# A nanobody against 7-carboxy-7-deazaguanine synthase, residue by residue

The starting design is a 112-residue nanobody modeled against a sequence from the 7-carboxy-7-deazaguanine synthase of Pseudomonadota. Every structure here is computed, so each effect on binding is a prediction rather than a measurement.

Target: MIHKKDEIKFVLCSREDYDWAKKILDQYQLTEKCHVLFSPVYQKLNTTDLGNWILEDHLPVRLQIQLHKLLWGEKPGV

Starting nanobody: EVQLVESGGGLVQAGGSLRLSCVASGIGIIILTVAWYRQPPGNERDWVATIGPASTDYADSVKGRFTVSRDNAKNTLYLQMNSLEPEDTATYYCWDLNRDIWGQGTLVTVSS

Computed backbone of the complex, before any changes:
């Protein structure tokens, strides 16, 4: 029988959201239980900044970008 | 399937107030990051406000007049609109950024 970890995605608008998410990861030990994804809101949180924060804090999370939004922005249906 | 439903739109006189709701329906839904957009008649959708898990942000044109909030127990987001002006006339949409889904919109008409 194959068991899969759940995924939890945090869509972050700011440093404050990032700090909140870090507290939640630590409080519930989520990175030990689940695959954790951090995704920046396009034009609200710079992707490079988020990546640097993750690296500096040594967080075992994945940085996810929405390629569709990166290429065409936040226009629905594109 | 997960759906967002906006409500609370209607006709209001300039200077008045409306409270819009965005209700998430579906099994096991939790709303974390939501944006409000509006589409004035004949125009493109404009960003209004965003509410994240720990922060909010507003377009300059609505700061001080509009407030976003959430009621996690009801899976509902609110947009409180005060001091409404005719240029606020638009269809208002909520957008769940975690799941990339939009509501159907609710029309707000502000008369002079």
């Amino acid at each position: 029988m194959i068991h899969k970890k759940d995924e939890i995605k945090f869509v972050l608008c700011s440093r404050e959201d990032y700090d909140w998410a870090k507290k939640i990861l630590d409080q519930y030990q989520l990175t030990e239980k689940c695959h954790v994804l951090f995704s920046p809101v396009y034009q609200k949180l710079n992707t490079t900044d988020l990546g640097n924060w993750i690296l500096e804090d040594h967080l075992p999370v994945r940085l996810q970008i929405q390629l569709h939004k990166l290429l065409w922005g936040e226009k629905p249906g594109v | 399937e997960v759906q967002l439903v906006e409500s609370g739109g209607g006709l209001v006189q300039a200077g008045g107030s409306l409270r819009l709701s965005c209700v998430a329906s579906g099994i096991g839904i939790i709303i974390l990051t939501v944006a409000w957009y509006r589409q004035p008649p004949g125009n493109e959708r404009d960003w209004v406000a965003t509410i994240g898990p720990a922060s909010t942000d507003y377009a300059d044109s609505v700061k001080g007049r509009f407030t976003v909030s959430r009621d996690n127990a009801k899976n509902t987001l609110y947009l409180q609109m005060n001091s409404l002006e005719p240029e606020d006339t638009a269809t208002y949409y909520c957008w769940d950024l975690n799941r990339d889904i939009w509501g159907q919109g609710t029309l707000v008409t502000v008369s002079s």

Numbering is sequential along each chain, not an antibody scheme. In the nanobody's CDR1, Thr33 meets a target strand at Val11. In CDR2, Pro53, Ala54 and Ser55 sit against the target helix carrying Glu16, Asp17 and Trp20. CDR3 reaches the target's Val11, Val41, Lys69 and Glu74, while the framework touches its Lys44, Glu74 and Pro76.

## Around the target's Val11 and Cys13

Round 1 changes the nanobody's leucine 32 to glycine and threonine 33 to arginine. Leu32 grazes the target's Lys9, while Thr33 rests on its Val11 and hydrogen-bonds to that residue's backbone. Swap these in and the nanobody ends up a far weaker predicted binder, with no reliable pose. Arginine may be too long for threonine's niche, though glycine could also loosen the loop.

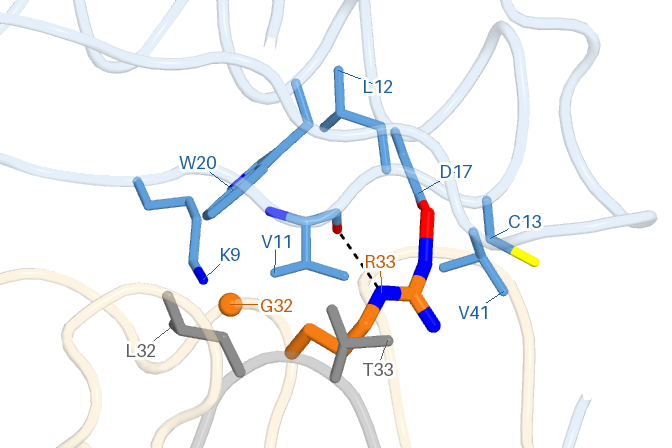
Leucine 32 to glycine and threonine 33 to arginine near the target's Lys9 and Val11, with old side chains gray, new ones orange and target residues blue. The close-ups each come from a single predicted structure, whose polar contacts are dashed; the text follows the consensus of the predictions, so the two can differ.

Round 2 tries alanine 54 to phenylalanine and aspartate 100 to glutamate. Ala54 nestles against the target's Glu16 and Trp20, and Asp100 forms a salt bridge with its Lys69. Of the two designs, the current lead is by far the better predicted binder. The variant's placement is uncertain. Glutamate keeps the charge, so a phenyl ring crowding the helix is the likelier culprit.

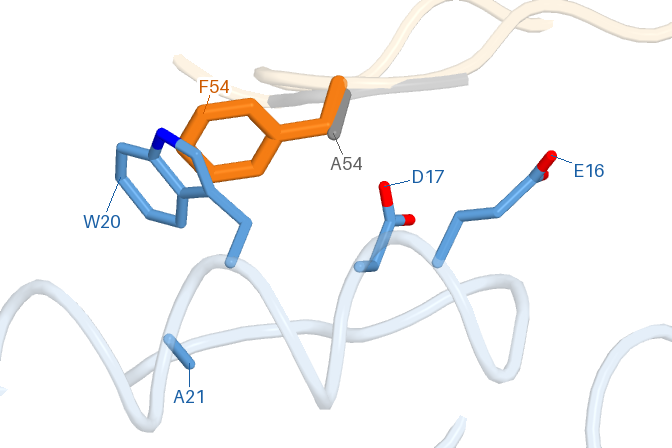
Alanine 54 to phenylalanine, overlaid on the earlier pose, beside the target's Glu16, Asp17 and Trp20.

Round 3 brings glycine 52 to histidine and aspartate 57 to tryptophan. Gly52 skims the target's Cys13 and Asp17, and Asp57 its Lys44. Predicted binding drops sharply, and no convincing complex emerges. Both substitutions add bulk, and a lightly touching glycine may have no room to grow.

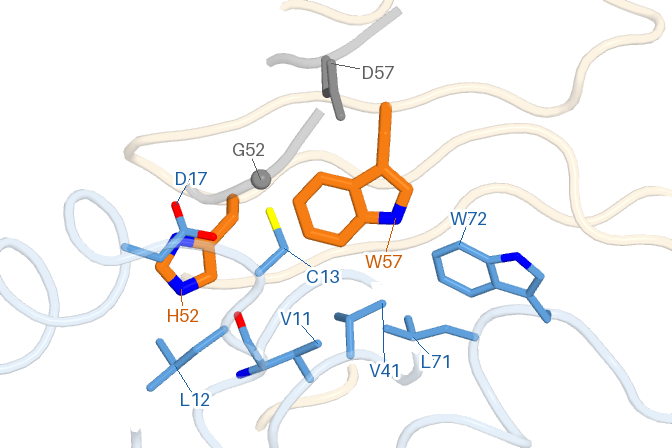
Glycine 52 to histidine and aspartate 57 to tryptophan, with the target's Cys13, Asp17 and Trp72.

Round 4 changes isoleucine 31 to phenylalanine and threonine 50 to valine. Ile31 has no lasting target contact, and Thr50 only brushes the target's Cys13 and Lys44. Relative to the current lead, the pair seems to favor complex formation in the model, and both substitutions carry forward. Phe31 now lies against the target's Trp20 and Ile24, and Val50 against its Cys13. Valine trades a hydroxyl for a methyl at nearly the same size, so added nonpolar contact at either site could explain the gain.

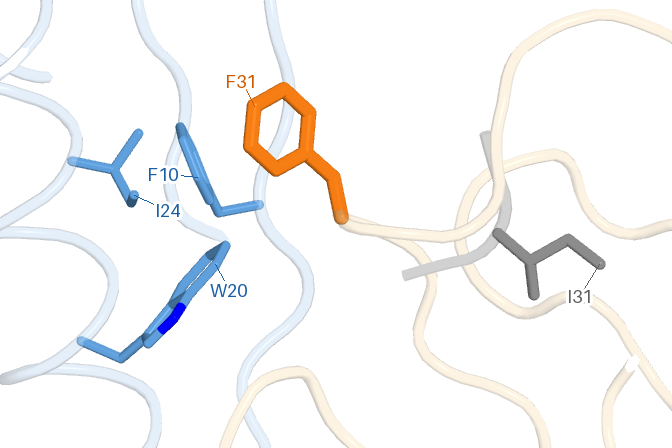
Isoleucine 31 to phenylalanine, with the old binder overlaid on the new pose, beside the target's Trp20 and Ile24.

## CDR2 and the target's acidic helix

Round 5 tests proline 53 to leucine and serine 55 to aspartate. Pro53 presses against the target's Asp17 and Trp20, and Ser55 hydrogen-bonds to its Ser14 and Asp17. It would seem that these leave predicted affinity much lower. The model finds no dependable pose. Aspartate would face a like charge on the target, and losing proline may relax the turn.

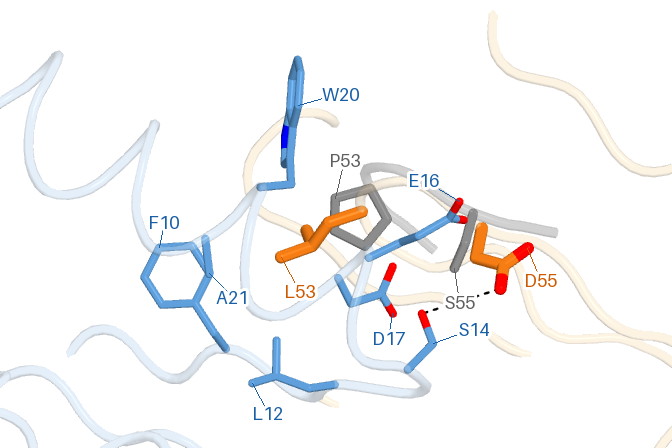
Proline 53 to leucine and serine 55 to aspartate, near the target's Ser14, Asp17 and Trp20.

Round 6 pairs phenylalanine 31 to leucine, at the contact with the target's Trp20 and Ile24, with serine 55 to glutamate, at the hydrogen bonds to its Ser14 and Asp17. With the current lead as the baseline, this greatly lowers computed affinity, and the docking is unresolved. Another acid beside the target's Asp17 is suspect, as is the lost aromatic ring.

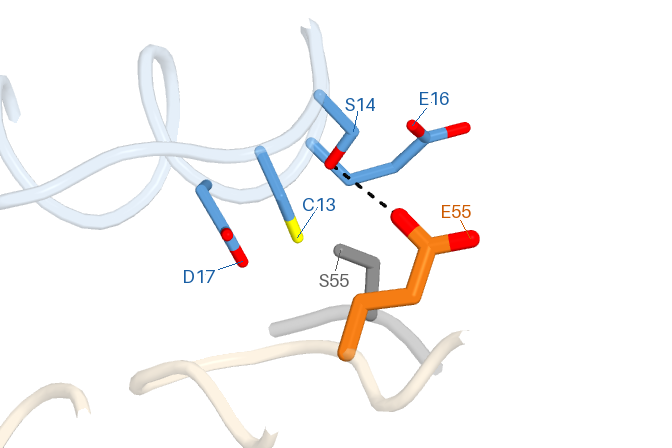
Serine 55 to glutamate, beside the target's Ser14, Glu16 and Asp17.

Round 7 combines glycine 52 to histidine with aspartate 100 to leucine. Gly52 still skims the target's Cys13 and Asp17, while in this lead Asp100 only grazes its His68. Make both swaps and the nanobody is expected to bind far more weakly, without a trustworthy pose. Histidine 52 has now fared badly with different partners, which suggests crowding there.

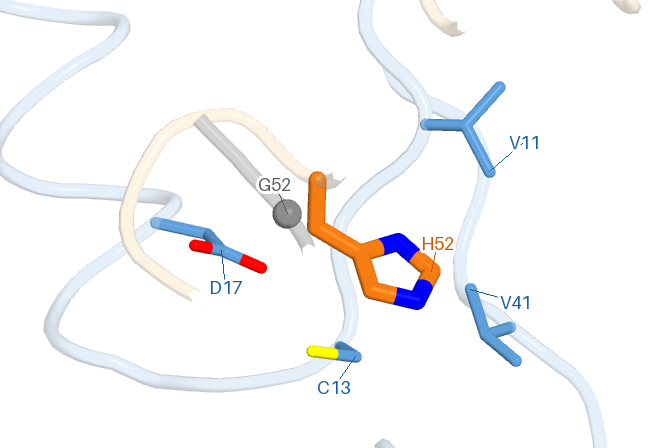
Glycine 52 to histidine, near the target's Val11, Cys13 and Asp17.

Round 8 changes alanine 54 to isoleucine and serine 55 to glycine. Ala54 touches the target's Glu16 and Trp20, and both residues hydrogen-bond to its Asp17. The better predicted binder is the current lead, by a wide margin. The variant cannot be placed with confidence. Isoleucine may overfill alanine's space, and glycine, like the acids before it, lacks serine's hydroxyl.

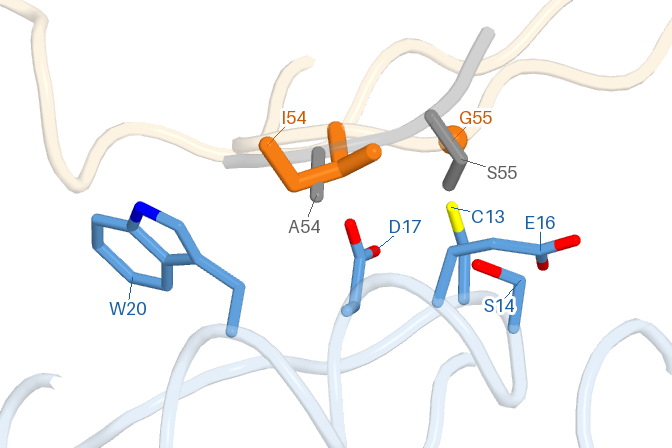
Alanine 54 to isoleucine and serine 55 to glycine, with the target's Ser14, Asp17 and Trp20.

## CDR3 between the target's Lys9 and Glu74

Round 9 tries leucine 97 to histidine and asparagine 98 to serine. Leu97 leans on the target's Val41 and makes a backbone hydrogen bond to its Lys69. Asn98 touches the target's Val11 and hydrogen-bonds to its Lys9 backbone. Modeled binding falls steeply, leaving no clear pose. Histidine may be too polar for the valine contact, and serine too short to reach the strand.

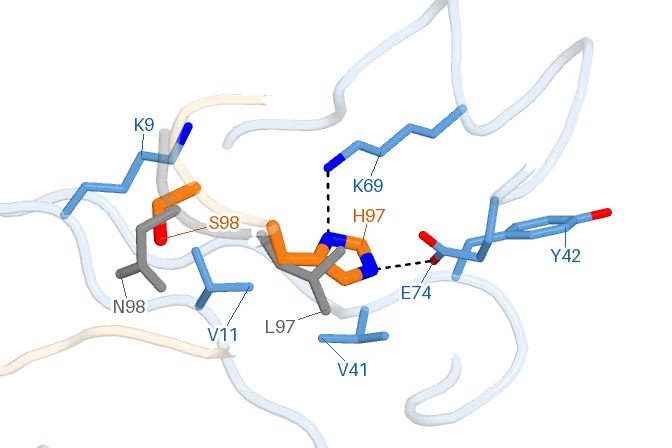
Leucine 97 to histidine and asparagine 98 to serine, near the target's Lys9, Val11 and Val41.

Round 10 brings tryptophan 95 to lysine and asparagine 98 to histidine. Trp95 lies against the target's Lys69, and Asn98 meets its Lys9 backbone and Val11. Compared with the current lead, the pair is predicted to favor the complex, and this variant takes over. Lys95 forms a salt bridge with the target's Glu74, despite sitting near the like charge of its Lys69. His98 keeps asparagine's contacts and also bonds to the target's Lys9 through its own backbone, while the nanobody's Asp100 regains its bridge to Lys69. Better charge pairing, a firmer hold on the strand, or both may be responsible.

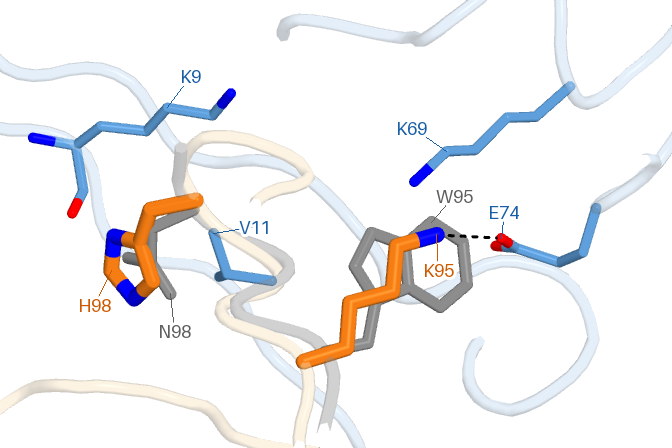
Tryptophan 95 to lysine and asparagine 98 to histidine, with the target's Lys9, Val11, Lys69 and Glu74.

## CDR1 and its neighbors

Round 11 changes phenylalanine 31 to methionine and glycine 52 to tyrosine. Phe31 rests on the target's Trp20, and Gly52 lies just off its Cys13 and Asp17. Computed affinity appears to end up much lower, with no settled pose. Tyrosine fits the suspected crowding at position 52, though losing the ring at 31 may matter too.

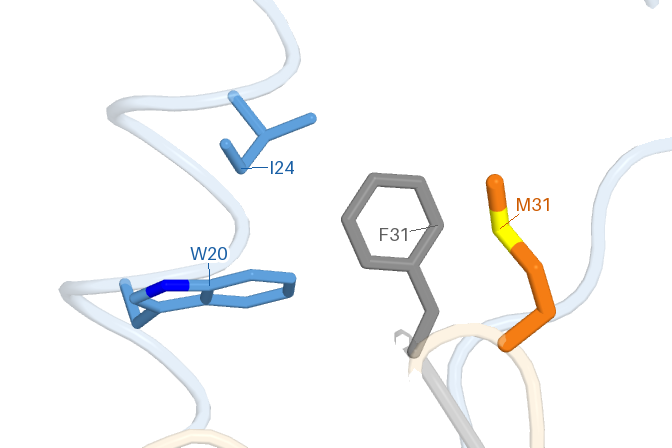
Phenylalanine 31 to methionine, overlaid on the earlier pose, beside the target's Trp20 and Ile24.

Round 12 tests threonine 33 to lysine, at the backbone hydrogen bond with the target's Val11, and glycine 52 to aspartate, next to its Cys13 and Asp17. Against the current lead, the pair sharply lowers predicted affinity. No credible arrangement appears. Lysine probably cannot copy threonine's short reach, and aspartate brings both bulk and negative charge toward the target's Asp17.

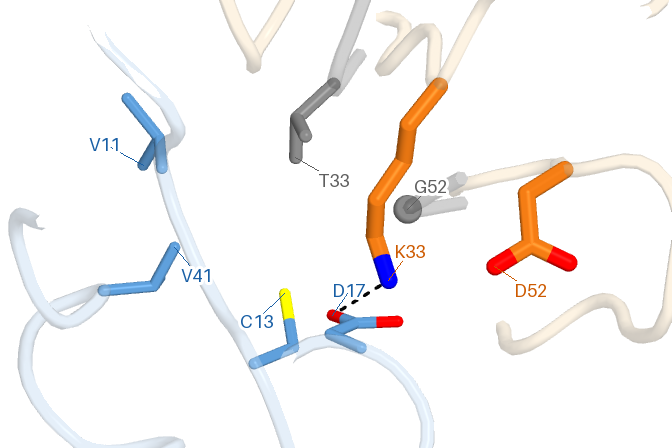
Threonine 33 to lysine and glycine 52 to aspartate, near the target's Val11, Cys13 and Asp17.

Round 13 tries threonine 33 to tyrosine and histidine 98 to isoleucine. Both old residues touch the target's Val11 and hydrogen-bond to the backbone of that strand. Swap them and the nanobody becomes a far weaker binder in the model, its position uncertain. Tyrosine's hydroxyl likely sits too far out, and isoleucine's side chain cannot hydrogen-bond.

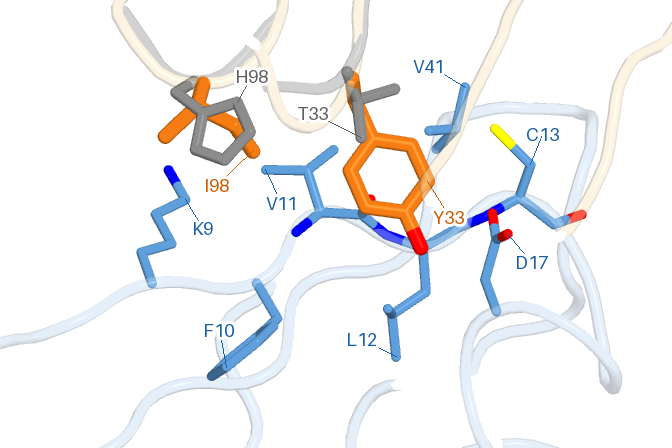
Threonine 33 to tyrosine and histidine 98 to isoleucine, overlaid on the earlier pose, with the target's Lys9 and Val11.

## Across the three loops

Round 14 changes phenylalanine 31 to tyrosine and aspartate 100 to serine. Phe31 contacts the target's Trp20, and Asp100 pairs with its Lys69. Neither design is clearly the better predicted binder, so the current lead stays. Tyr31 keeps the Trp20 contact, while Ser100 loses the salt bridge and just brushes the target's Gln66. Either ring seems to serve, and the bridge looks dispensable, unless opposing effects cancel.

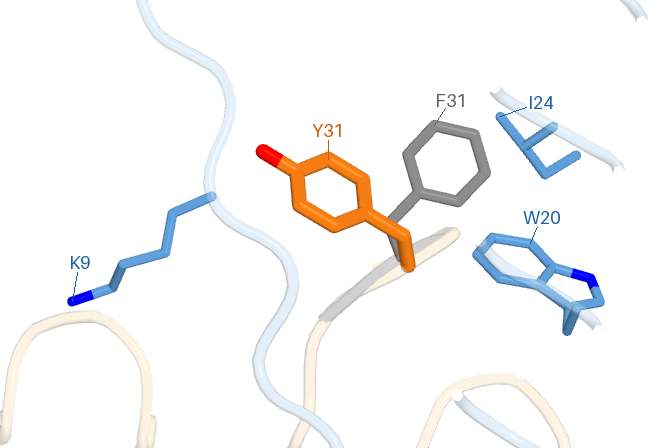
Phenylalanine 31 to tyrosine, near the target's Lys9, Trp20 and Ile24.

Round 15 brings valine 50 to leucine and histidine 98 to glutamine. Val50 touches the target's Cys13, and His98 meets its Val11 and hydrogen-bonds to its Lys9. Given these substitutions, predicted binding drops. Leu50 extends its reach to the target's Val41 and Lys44, and the nanobody's Ile30 now meets the target's Trp20. Gln98 still touches the strand but loses the hydrogen bonds, which may outweigh the added packing.

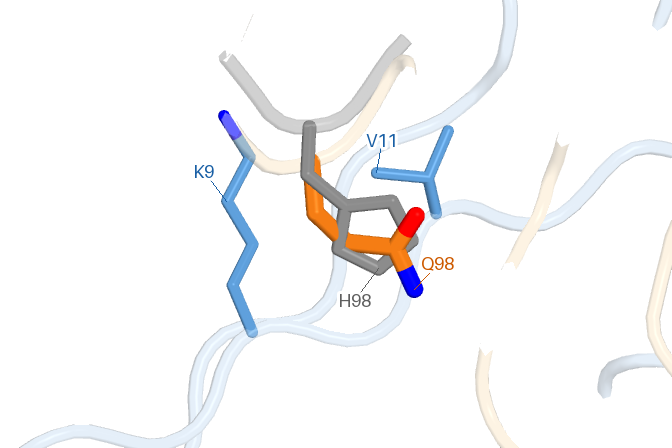
Histidine 98 to glutamine, beside the target's Lys9 and Val11.

Round 16 pairs proline 53 to arginine with leucine 97 to valine. Pro53 sits against the target's Asp17 and Trp20, and Leu97 against its Val41. Relative to the current lead, the pair strongly disfavors the modeled complex, and no firm pose results. Arginine's charge might suit the target's Asp17, but proline's compact shape may matter more, and valine may fall short of leucine's reach.

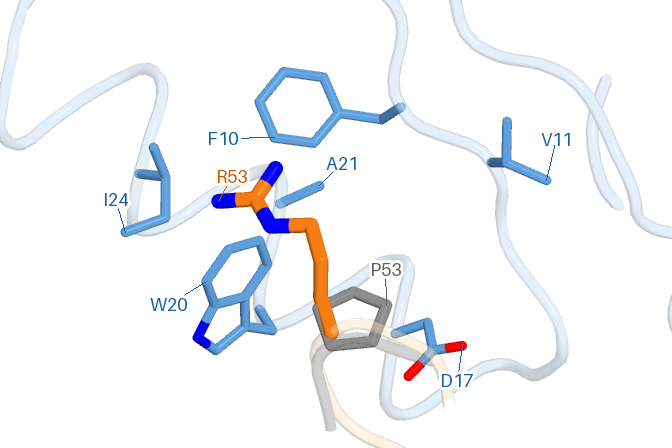
Proline 53 to arginine, overlaid on the earlier pose, near the target's Asp17 and Trp20.

Round 17 changes isoleucine 29 to valine and isoleucine 30 to arginine, at CDR1 positions with no consistent target contact. It would seem that these leave predicted affinity higher, and both join the lead. Neither new residue holds on to the target either, so the contacts do not explain the gain.

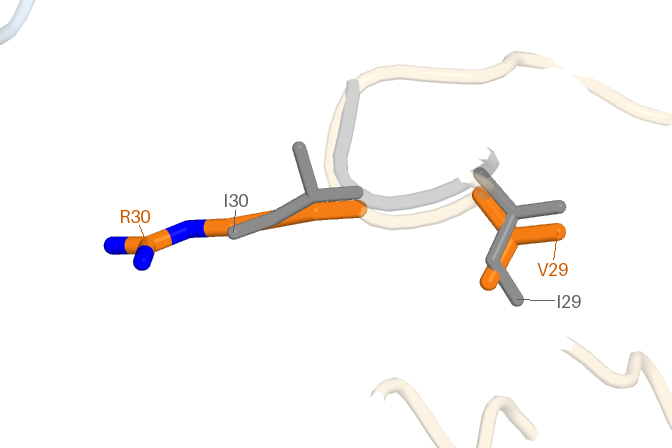
Isoleucine 29 to valine and isoleucine 30 to arginine, with no target residue close enough to draw.

Round 18 tries histidine 98 to asparagine and aspartate 100 to valine. His98 touches the target's Lys9 and Val11 and hydrogen-bonds to Lys9. Asp100 bridges to the target's Lys69, close to the like charge of its Glu74. With the current lead as the baseline, the pair lowers computed affinity. Asn98 keeps the Val11 contact and the bond to the Lys9 backbone, but its own backbone no longer bonds there, and Val100 loses touch with the target. Since serine at 100 was tolerated, the looser hold at 98 is a plausible cause, though valine may contribute.

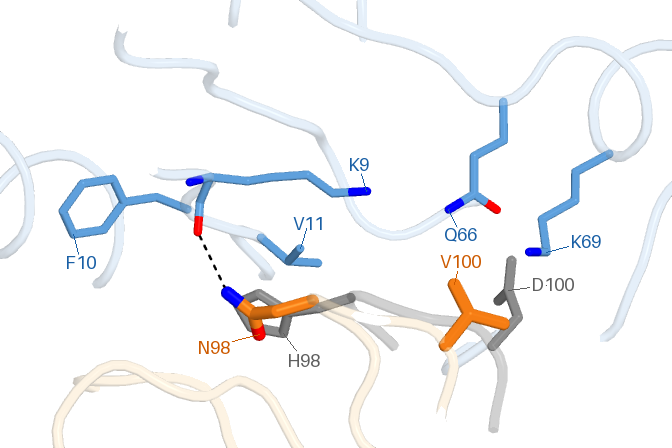
Histidine 98 to asparagine and aspartate 100 to valine, with the target's Lys9, Val11 and Lys69.

## The whole interface

The best design comes from round 17 and carries Val29, Arg30, Phe31, Val50, Lys95 and His98. It is predicted to bind far better than the starting nanobody, with a confidently modeled interface.

Final nanobody: EVQLVESGGGLVQAGGSLRLSCVASGIGVRFLTVAWYRQPPGNERDWVAVIGPASTDYADSVKGRFTVSRDNAKNTLYLQMNSLEPEDTATYYCKDLHRDIWGQGTLVTVSS

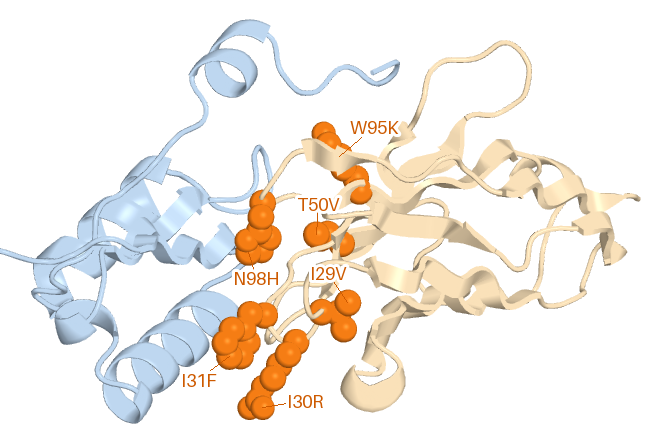
The final complex, with the target pale blue, the nanobody pale orange and side chains that differ from the start as orange spheres.

## What this target wants

Every round changed two residues, so individual preferences are inferences. Along the target's Lys9 to Val11 strand, the predictions favor a binder with a short hydrogen-bonding threonine at 33 and histidine at 98. At the target's helix, they favor a compact CDR2 of Gly52, Pro53, Ala54 and Ser55, with serine's hydroxyl facing the target's Ser14 and Asp17.

The favored nonpolar contacts are an aromatic ring at binder position 31 for the target's Trp20, valine at 50 for its Cys13, and leucine at 97 for its Val41. Lysine at 95 complements the target's Glu74, while the salt bridge from position 100 appears optional. Val29 and Arg30 are favored as a pair, for no evident reason.

The predictions argue against larger side chains at binder positions 33 and 52 to 54, acids near the target's Asp17, and giving up the hydrogen bonds to its strand, even in exchange for more packing elsewhere.